# Mutating a minibinder against a TetR/AcrR family regulator

The surface covered by the binder was a mostly helical patch on a TetR/AcrR family transcriptional regulator from Alphaproteobacteria. It combined positively charged arginine and lysine side chains with serine and threonine hydroxyls and the nonpolar faces of a proline and a leucine.

Target sequence: MSDSLSAEPDETQPLPQAQRRERTVQKLCEATMELMLEQGFSRVTTPLVAKRAGVSRGALTHYFASREELIVYAIDDHLRRVNQRLFAFAEQIPKGGEGASEIVDYLWETMSNGLFYMTMEFLPEARINERFHEALIPVVKEFHRGLDAIWSAFAEGHGLECQRTAMLLNMTMCLIRGMIAQTITRDDPAYFREMLEEWKVALPHLLHDFEKKNGAH

Starting 71-residue minibinder: MSFTEEQAKIFLKELEKLVKEYGIKNNSDIEKMEKKVEKKAEKLAKEYGVEDVDELVVFLAEGFLDNYIKR

Folding the sequences together gives this model.
Amino acid sequence: MSDSLSAEPDETQPLPQAQRRERTVQKLCEATMELMLEQGFSRVTTPLVAKRAGVSRGALTHYFASREELIVYAIDDHLRRVNQRLFAFAEQIPKGGEGASEIVDYLWETMSNGLFYMTMEFLPEARINERFHEALIPVVKEFHRGLDAIWSAFAEGHGLECQRTAMLLNMTMCLIRGMIAQTITRDDPAYFREMLEEWKVALPHLLHDFEKKNGAH
Amino acid sequence: MSFTEEQAKIFLKELEKLVKEYGIKNNSDIEKMEKKVEKKAEKLAKEYGVEDVDELVVFLAEGFLDNYIKR
């Protein structure tokens, strides 16, 4: 028989209860998203998550009443961390520099390395599972609110109009999602690199084209 | 495992009976079956003296997903 999973570290110097709770919940969230990415949405069940996380079944059920609650919480946690990292990245871009190109590359890397494929596991479920869909709505809404705030802060720091900049950068995320989706059935890296380079040329003009578009009318 | 290979075969047969009783049509049935599989594992652990109940729960959950659910 294989070893039983041990959920807790050695107790020679135990963590305070609040830190143990946070550590355990973090382990469960990480295990959930790892299992989803590696093996698919249907393999995300509470026993398998507990095993992956190295915590007992009892510890998991202490925090999460159901598979759905665990999954929704883990998705929310993941998306908040995506936004936190994006904000930190955007803050590092020099105000006099070429910010659009760096953001495009960062979004491509972020979405190619996990975010896109994770959405491919849970968004189809949201389409056919009404209960899951309803639980996911506030999570996605908060994620997009966070994105809008990040893009508005970027725009303000770079002397750009806030609403238009947020729109264009959200459009950039949509375009990248479409490109990555196409890579699944089209093995042509040079083509997608060329598409990204064309967008990197176009995007700064769209961000700054506000005054030029209004022409002689 | 905290149970023998002979016991594992018995447990997988009991899982088969559970699945046949409730019917599995598609992957949406996973949510409904998770609790039933856990309860079955708990009953079998008591019946056969399996001390690591969590290990048996995982064993049956993996058996359920592997044998009755498409990815």
């Amino acid at each position: 028989m294989s070893d039983s999973l041990s959920a807790e570290p050695d107790e020679t110097q135990p963590l305070p209860q609040a830190q143990r709770r946070e550590r355990t919940v973090q382990k469960l969230c990480e295990a959930t998203m790892e299992l989803m990415l590696e093996q698919g949405f249907s393999r995300v069940t509470t026993p398998l998550v507990a095993k992956r996380a190295g915590v007992s079944r009892g510890a998991l059920t202490h925090y999460f009443a159901s598979r759905e609650e665990l999954i929704v919480y883990a998705i929310d946690d993941h998306l908040r961390r995506v936004n936190q990292r994006l904000f930190a990245f955007a803050e590092q871009i020099p105000k006099g520099g070429e910010g659009a190109s760096e953001i495009v590359d960062y979004l491509w890397e972020t979405m190619s390395n996990g975010l896109f494929y994770m959405t491919m596991e849970f968004l189809p479920e949201a389409r056919i599972n009404e209960r899951f869909h309803e639980a996911l709505i506030p999570v996605v809404k908060e994620f997009h609110r966070g994105l809008d705030a990040i893009w508005s802060a970027f725009a303000e720091g770079h002397g750009l109009e806030c609403q238009r900049t947020a729109m264009l950068l959200n459009m950039t995320m949509c375009l990248i999602r479409g490109m990555i989706a196409q890579t699944i059935t089209r093995d042509d890296p040079a083509y997608f690199r060329e598409m990204l380079e064309e967008w990197k040329v176009a995007l700064p003009h769209l961000l700054h084209d506000f005054e030029k578009k209004n022409g002689a009318h | 495992m905290s149970f023998t290979e002979e016991q594992a075969k018995i447990f997988l047969k009991e899982l088969e009976k559970l699945v046949k009783e409730y019917g599995i049509k598609n992957n949406s049935d996973i949510e409904k079956m998770e609790k039933k599989v856990e309860k079955k594992a708990e009953k079998l652990a008591k019946e056969y003296g399996v001390e690591d109940v969590d290990e048996l729960v995982v064993f049956l959950a993996e058996g359920f997903l592997d044998n009755y659910i498409k990815r």

All structures here were modelled, and every effect on binding was judged from a computed interface rather than measured.

The binder met the target mainly through its second and third helices. From helix 2, Glu34 reached the target's Thr45, Thr46 and Pro47, while Glu42 paired with the target's Arg57. From helix 3, Asp54, Glu62 and Asp66 formed salt bridges to the target's Arg57, Lys51 and Arg43, respectively, with nonpolar side chains in between.

Each design was made from, and compared with, the working design, meaning the best one up to that point. All mutations were in the binder.

## Design 1: p.Val19Ala

The predicted effect of p.Val19Ala was neutral. This position lay in helix 1, and neither valine nor alanine made a lasting contact with the target, which probably explains why the smaller side chain was tolerated. The starting sequence remained the working design.

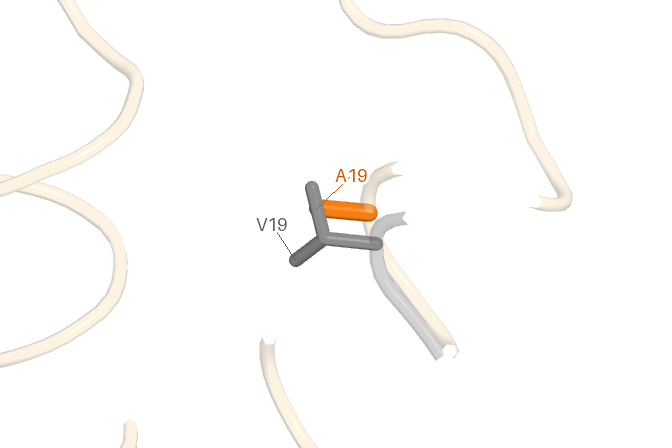
Close-up of p.Val19Ala, with the old side chain gray and the new one orange; target residues, blue in these views, are too distant to appear here. In every panel, a dashed line is a polar contact in that particular model; the text follows the consensus of the predictions, so the two can differ.

## Design 2: p.Asp54Leu

With p.Asp54Leu, the predicted effect was strongly negative. The binder's Asp54, in helix 3, had rested against the target's Arg57 and formed a salt bridge with it. The leucine variant could not be placed reliably on the target. Leucine has neither a charge nor hydrogen-bond acceptors in its side chain, so it plausibly left the arginine without an important partner. Asp54 stayed.

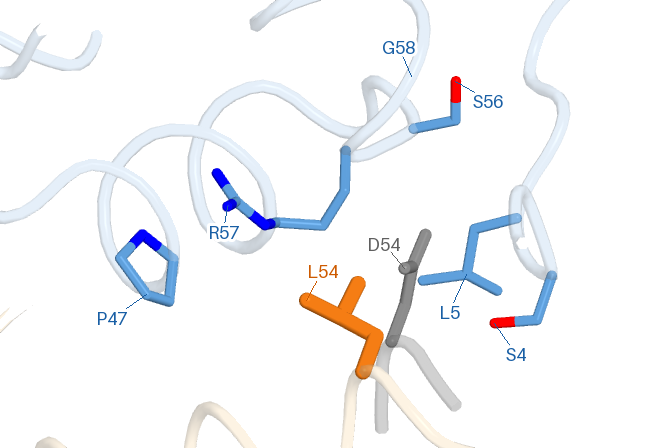
The p.Asp54Leu site beside the target's Pro47, Ser56, Arg57 and Gly58.

## Design 3: p.Val58Ala and p.Leu65Phe

Combining p.Val58Ala with p.Leu65Phe had a large negative predicted effect. In helix 3, Val58 had touched the target's Pro47 and Lys51, and Leu65 had lain against its Arg43 and Thr45. No trustworthy binding arrangement emerged for the variant. One mutation removed nonpolar bulk and the other added it, but this design could not separate their effects. Neither was kept.

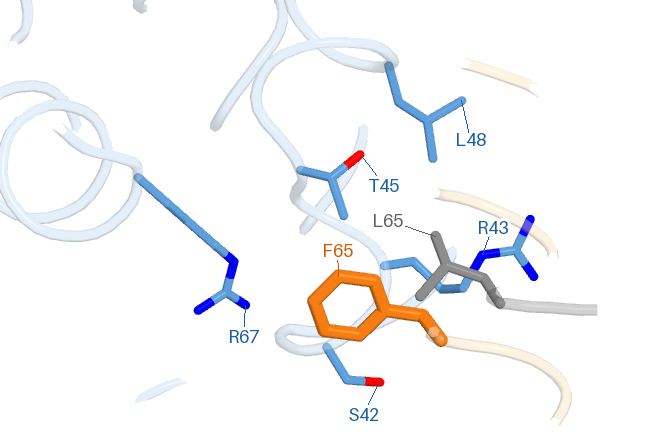
The p.Leu65Phe site with the target's Ser42, Arg43, Thr45, Leu48 and Arg67.

## Design 4: p.Ser28Glu

For p.Ser28Glu, the predicted effect was positive. Ser28, in helix 2, had made no consistent target contact, whereas the longer glutamate just grazed the target's Asn129 and Arg131. The binder's Asn27 and Ile69 also gained contact with the target's Ser42, although Val58 lost touch with the target's Pro47.

A negative charge near Arg131 may have helped, but such a light contact did not fully explain the gain. This became the working design.

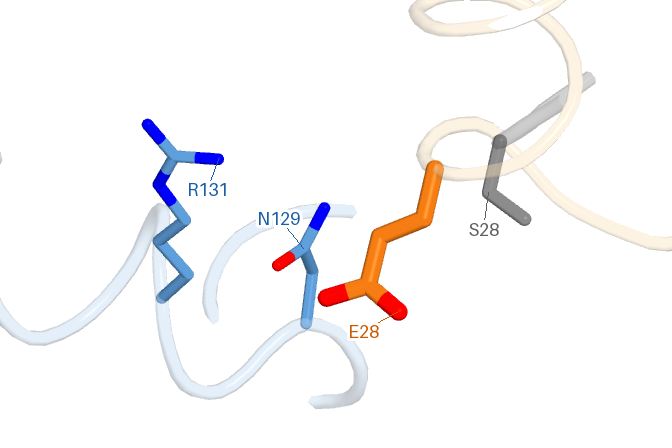
The p.Ser28Glu site near the target's Asn129 and Arg131, with the earlier binder superimposed on the new pose.

## Design 5: p.Glu31Ser and p.Ala61Met

Together, p.Glu31Ser and p.Ala61Met produced a positive predicted effect. In helix 2, Glu31 had formed a salt bridge with the target's Arg67 and hydrogen bonds to the backbone of Arg67 and Glu68. Serine offered just a hydrogen bond to Arg67. In helix 3, Ala61 had touched only the target's Pro47, while methionine reached Thr45 as well.

Methionine may have filled space that alanine left empty, and serine may have eased repulsion from the target's Glu68. Neither mutation was tested alone, so the credit belonged to the pair, and both were carried forward.

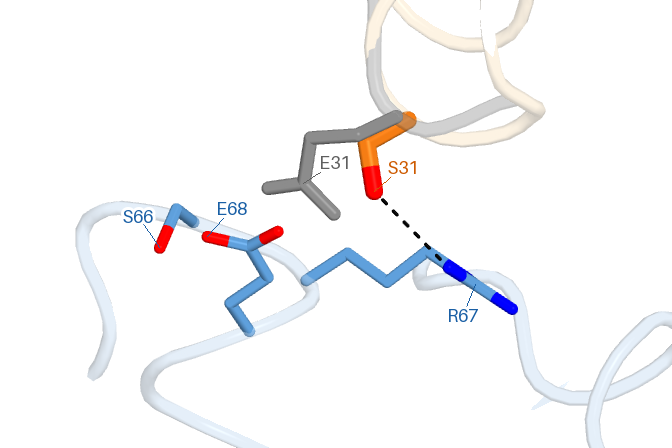
The p.Glu31Ser site next to the target's Ser66, Arg67 and Glu68.

## Design 6: p.Asp66Glu

The mutation p.Asp66Glu made no appreciable difference to predicted binding. Both acids formed a salt bridge from helix 3 to the target's Arg43, whose long, flexible side chain could presumably accommodate either length. The working design kept Asp66.

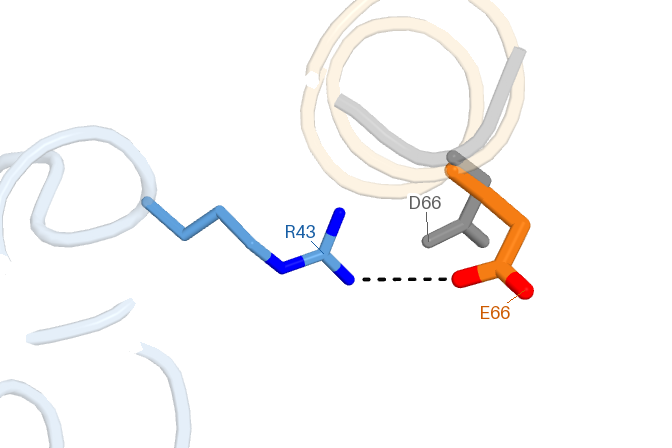
The p.Asp66Glu site facing the target's Arg43.

## Design 7: p.Asp54Tyr and p.Leu65Tyr

A strongly negative effect was predicted for p.Asp54Tyr with p.Leu65Tyr. The binder's Asp54 had held the target's Arg57 through a salt bridge and a hydrogen bond to its backbone, and Leu65 had covered the target's Arg43 and Thr45. With the tyrosines in place, the binder's position became uncertain.

Losing the acid at position 54 fitted the result of design 2, though the tyrosine at 65 could also have contributed. Both mutations were dropped.

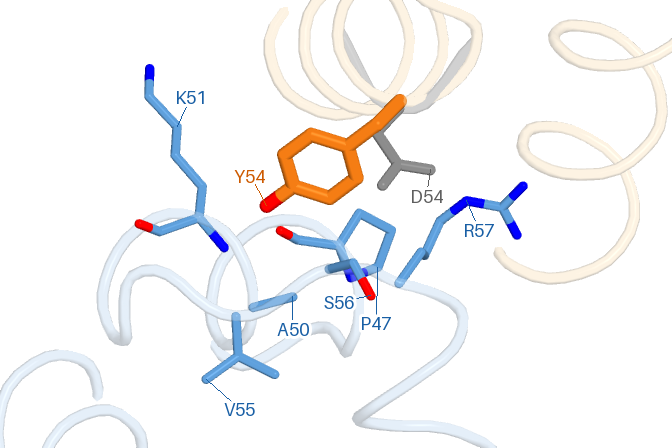
The p.Asp54Tyr site near the target's Pro47, Lys51 and Arg57, with the variant overlaid on the earlier pose.

## Design 8: p.Glu42Asp

Shortening the side chain with p.Glu42Asp was predicted to be neutral. Aspartate preserved the salt bridge from helix 2 to the target's Arg57, and the binder's Glu38 also came to touch that arginine. Exact reach seemed unimportant here, and Glu42 was retained.

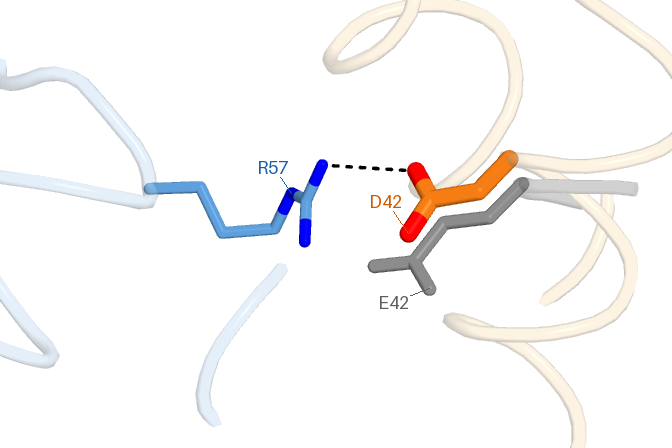
The p.Glu42Asp site and the target's Arg57.

## Design 9: p.Glu38Ile

The predicted effect of p.Glu38Ile was positive. Glu38, in helix 2, had hydrogen-bonded to the target's Thr46 and leaned against Pro47. Isoleucine gave up the hydrogen bond but stayed against the proline. Elsewhere, the binder's Asn27 gained hydrogen bonds to the target's Ser42 and Arg67, while Asp54 lost some contact with the target's Arg57 but kept its salt bridge.

A hydrocarbon side chain probably suited the proline ring better than an acid, which is costly to shield from water. Ile38 joined the working design.

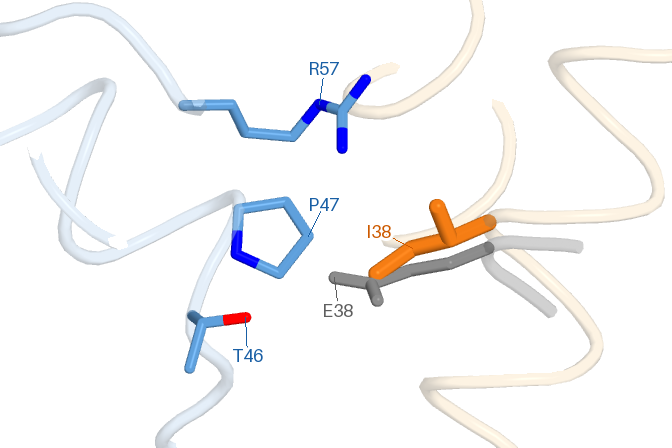
The p.Glu38Ile site among the target's Thr46, Pro47 and Arg57.

## Design 10: p.Glu34Trp and p.Arg71Gln

Pairing p.Glu34Trp with p.Arg71Gln gave a sharply negative predicted effect. Glu34, in helix 2, had nestled against the target's Thr45, Thr46, Pro47 and Arg67, hydrogen-bonding to both the side chain and backbone of Thr46. Tryptophan touched Ser42, Thr45 and Arg67 but no longer engaged Thr46 or Pro47.

At the binder's C-terminus, glutamine lost the contact Arg71 had made with the target's Arg43. The binder's Asn27 also came away from the target's Phe41 and Ser42. The missing Thr46 bonds were a plausible cause, but either mutation could have contributed, and neither was adopted.

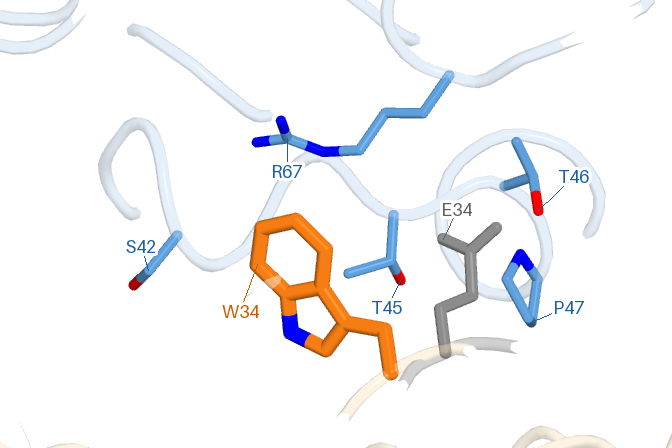
The p.Glu34Trp site with the target's Ser42, Thr45, Thr46, Pro47 and Arg67.

## Design 11: p.Glu34Ala

On its own, p.Glu34Ala had a large negative predicted effect. Alanine kept none of the glutamate's contacts, and the binder's Asn27 again lost its hold on the target's Phe41 and Ser42.

This isolated the importance of position 34. A carboxylate can accept hydrogen bonds from a threonine's hydroxyl and backbone NH at once, which neither alanine nor tryptophan can do. That interaction may have helped seat helix 2. Glu34 was kept.

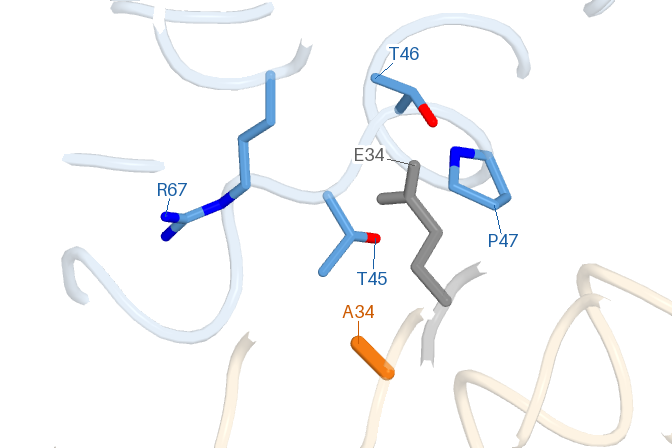
The p.Glu34Ala site opposite the target's Thr45, Thr46, Pro47 and Arg67.

## Design 12: p.Glu34Arg and p.Ile69Phe

For p.Glu34Arg plus p.Ile69Phe, the predicted effect was heavily negative. Besides replacing Glu34, the partner of the target's Thr46, this enlarged Ile69 in the binder's terminal loop. That residue had touched the target's Ser42 and hydrogen-bonded to Arg43 through its own backbone.

The variant yielded no dependable complex. Arginine removed the carboxylate and would have brought positive charge near the target's Arg67, a likely problem, though the phenylalanine's share was unknown. The working design was unchanged.

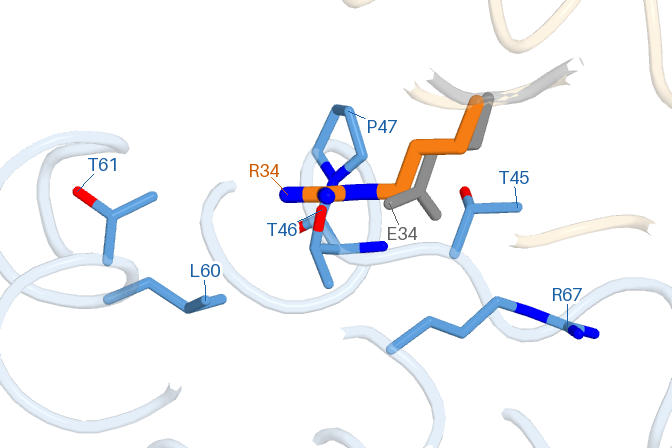
The p.Glu34Arg site near the target's Thr45, Thr46, Pro47 and Arg67, with the variant superimposed on the earlier pose.

## Design 13: p.Ile69Val

Predicted binding stayed essentially level with p.Ile69Val. Valine still touched the target's Ser42, although the backbone hydrogen bond to Arg43 disappeared. Apparently neither that bond nor isoleucine's extra carbon mattered much in this loop. Ile69 remained.

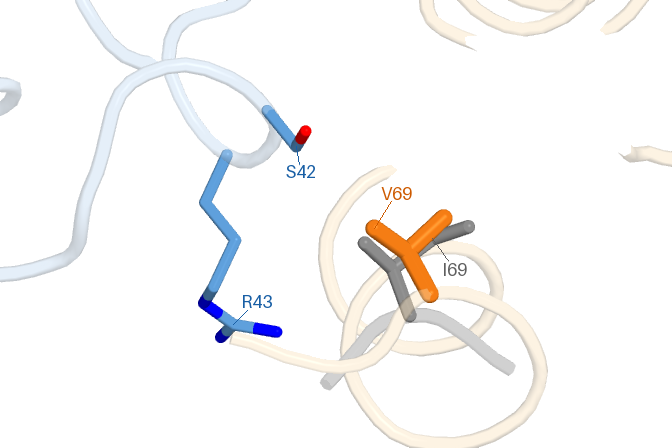
The p.Ile69Val site beside the target's Ser42 and Arg43.

## Design 14: p.Glu34Gly and p.Lys70Arg

The combination of p.Glu34Gly and p.Lys70Arg was strongly negative in the prediction. Lys70, in the binder's terminal loop, had only brushed the target's Arg43, whereas Glu34 had been closely engaged with the target's Thr46 and its neighbours. The variant's placement was too uncertain to read new contacts.

Glycine removes the side chain and tends to weaken helices. Given design 11, it was the likelier cause, although p.Lys70Arg was never tested alone. Both were discarded.

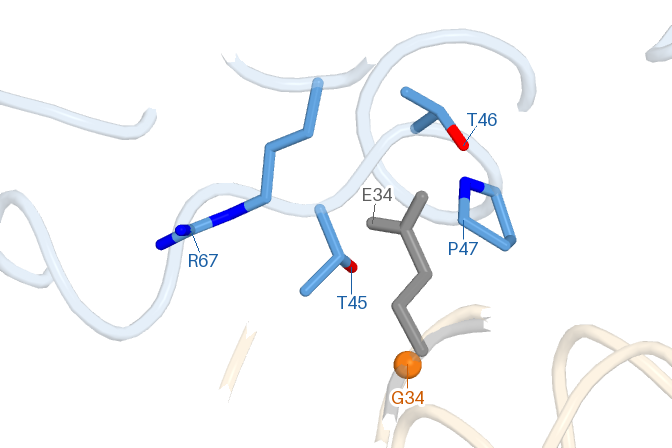
The p.Glu34Gly site by the target's Thr45, Thr46, Pro47 and Arg67, with the variant overlaid on the earlier pose.

## Design 15: p.Glu42Leu

For p.Glu42Leu, the predicted effect was negligible. The salt bridge to the target's Arg57 gave way to a glancing contact, and the binder's Ile38 gained contact with that arginine. Since aspartate and leucine were both tolerated, position 42 seemed to need no charge, perhaps because the binder's Asp54 still paired with the same arginine. Glu42 stayed.

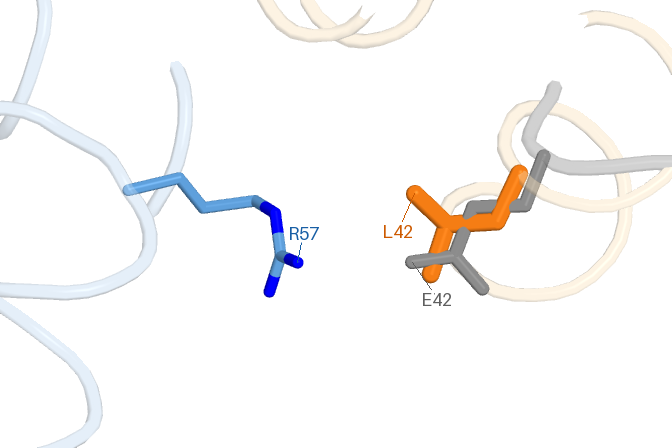
The p.Glu42Leu site alongside the target's Arg57.

## Design 16: p.Leu65Phe

Tested alone, p.Leu65Phe had a neutral predicted effect. Leu65 had lain against the target's Arg43, Thr45 and Leu48. Phenylalanine kept those contacts and reached Ser42, but lost the hydrogen bond from its own backbone to Arg43.

The ring evidently fitted without adding a benefit. This cast suspicion on p.Val58Ala in design 3, although the working design had changed in between. Leu65 was retained.

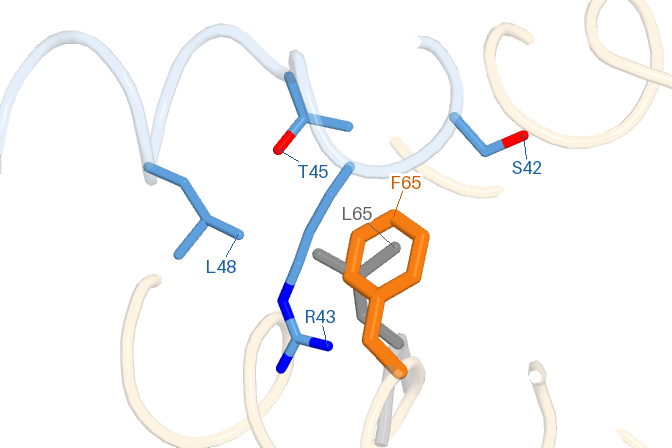
The p.Leu65Phe site against the target's Ser42, Arg43, Thr45 and Leu48.

## The final design

Design 9 was the best overall, carrying p.Ser28Glu, p.Glu31Ser, p.Glu38Ile and p.Ala61Met. Its interface was modelled with confidence, and its predicted binding was far better than that of the starting design.

Final sequence: MSFTEEQAKIFLKELEKLVKEYGIKNNEDISKMEKKVIKKAEKLAKEYGVEDVDELVVFLMEGFLDNYIKR

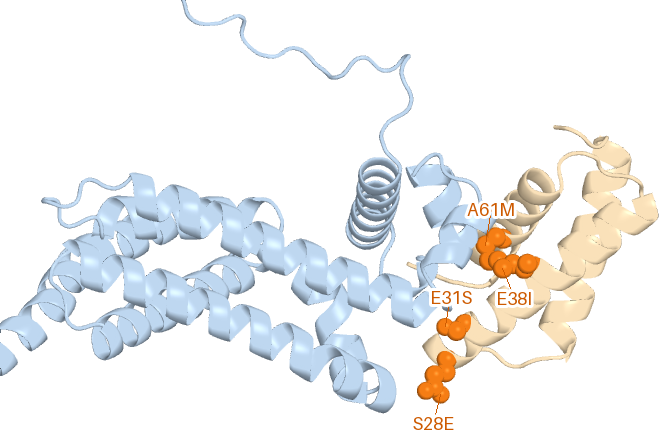
The whole final complex, with the target pale blue, the binder pale orange and side chains that differ from the start shown as orange spheres.

## What this target wants from a binder

The predictions favored two acidic anchors on the binder: Glu34, hydrogen-bonded to the target's Thr46, and Asp54, paired with the target's Arg57. Every design that replaced either fared far worse, and single mutations confirmed the sensitivity of both positions.

Around the target's Pro47, they favored nonpolar cover from the binder's Ile38 and Met61, the latter supported only in combination with Ser31. Glu28 was favored near the target's Arg131. The binder's Asn27 hydrogen-bonded to the target's Ser42, Arg67 and Glu125, Val57 touched the target's Pro47, and Glu62 paired with the target's Lys51, but none of these binder positions was varied.

Other binder positions allowed some choice: either acid or leucine at 42, either acid at 66, leucine or phenylalanine at 65, and isoleucine or valine at 69. The predictions argued against trading either anchor for a nonpolar, aromatic or basic side chain and, more tentatively, against shrinking the binder's Val58.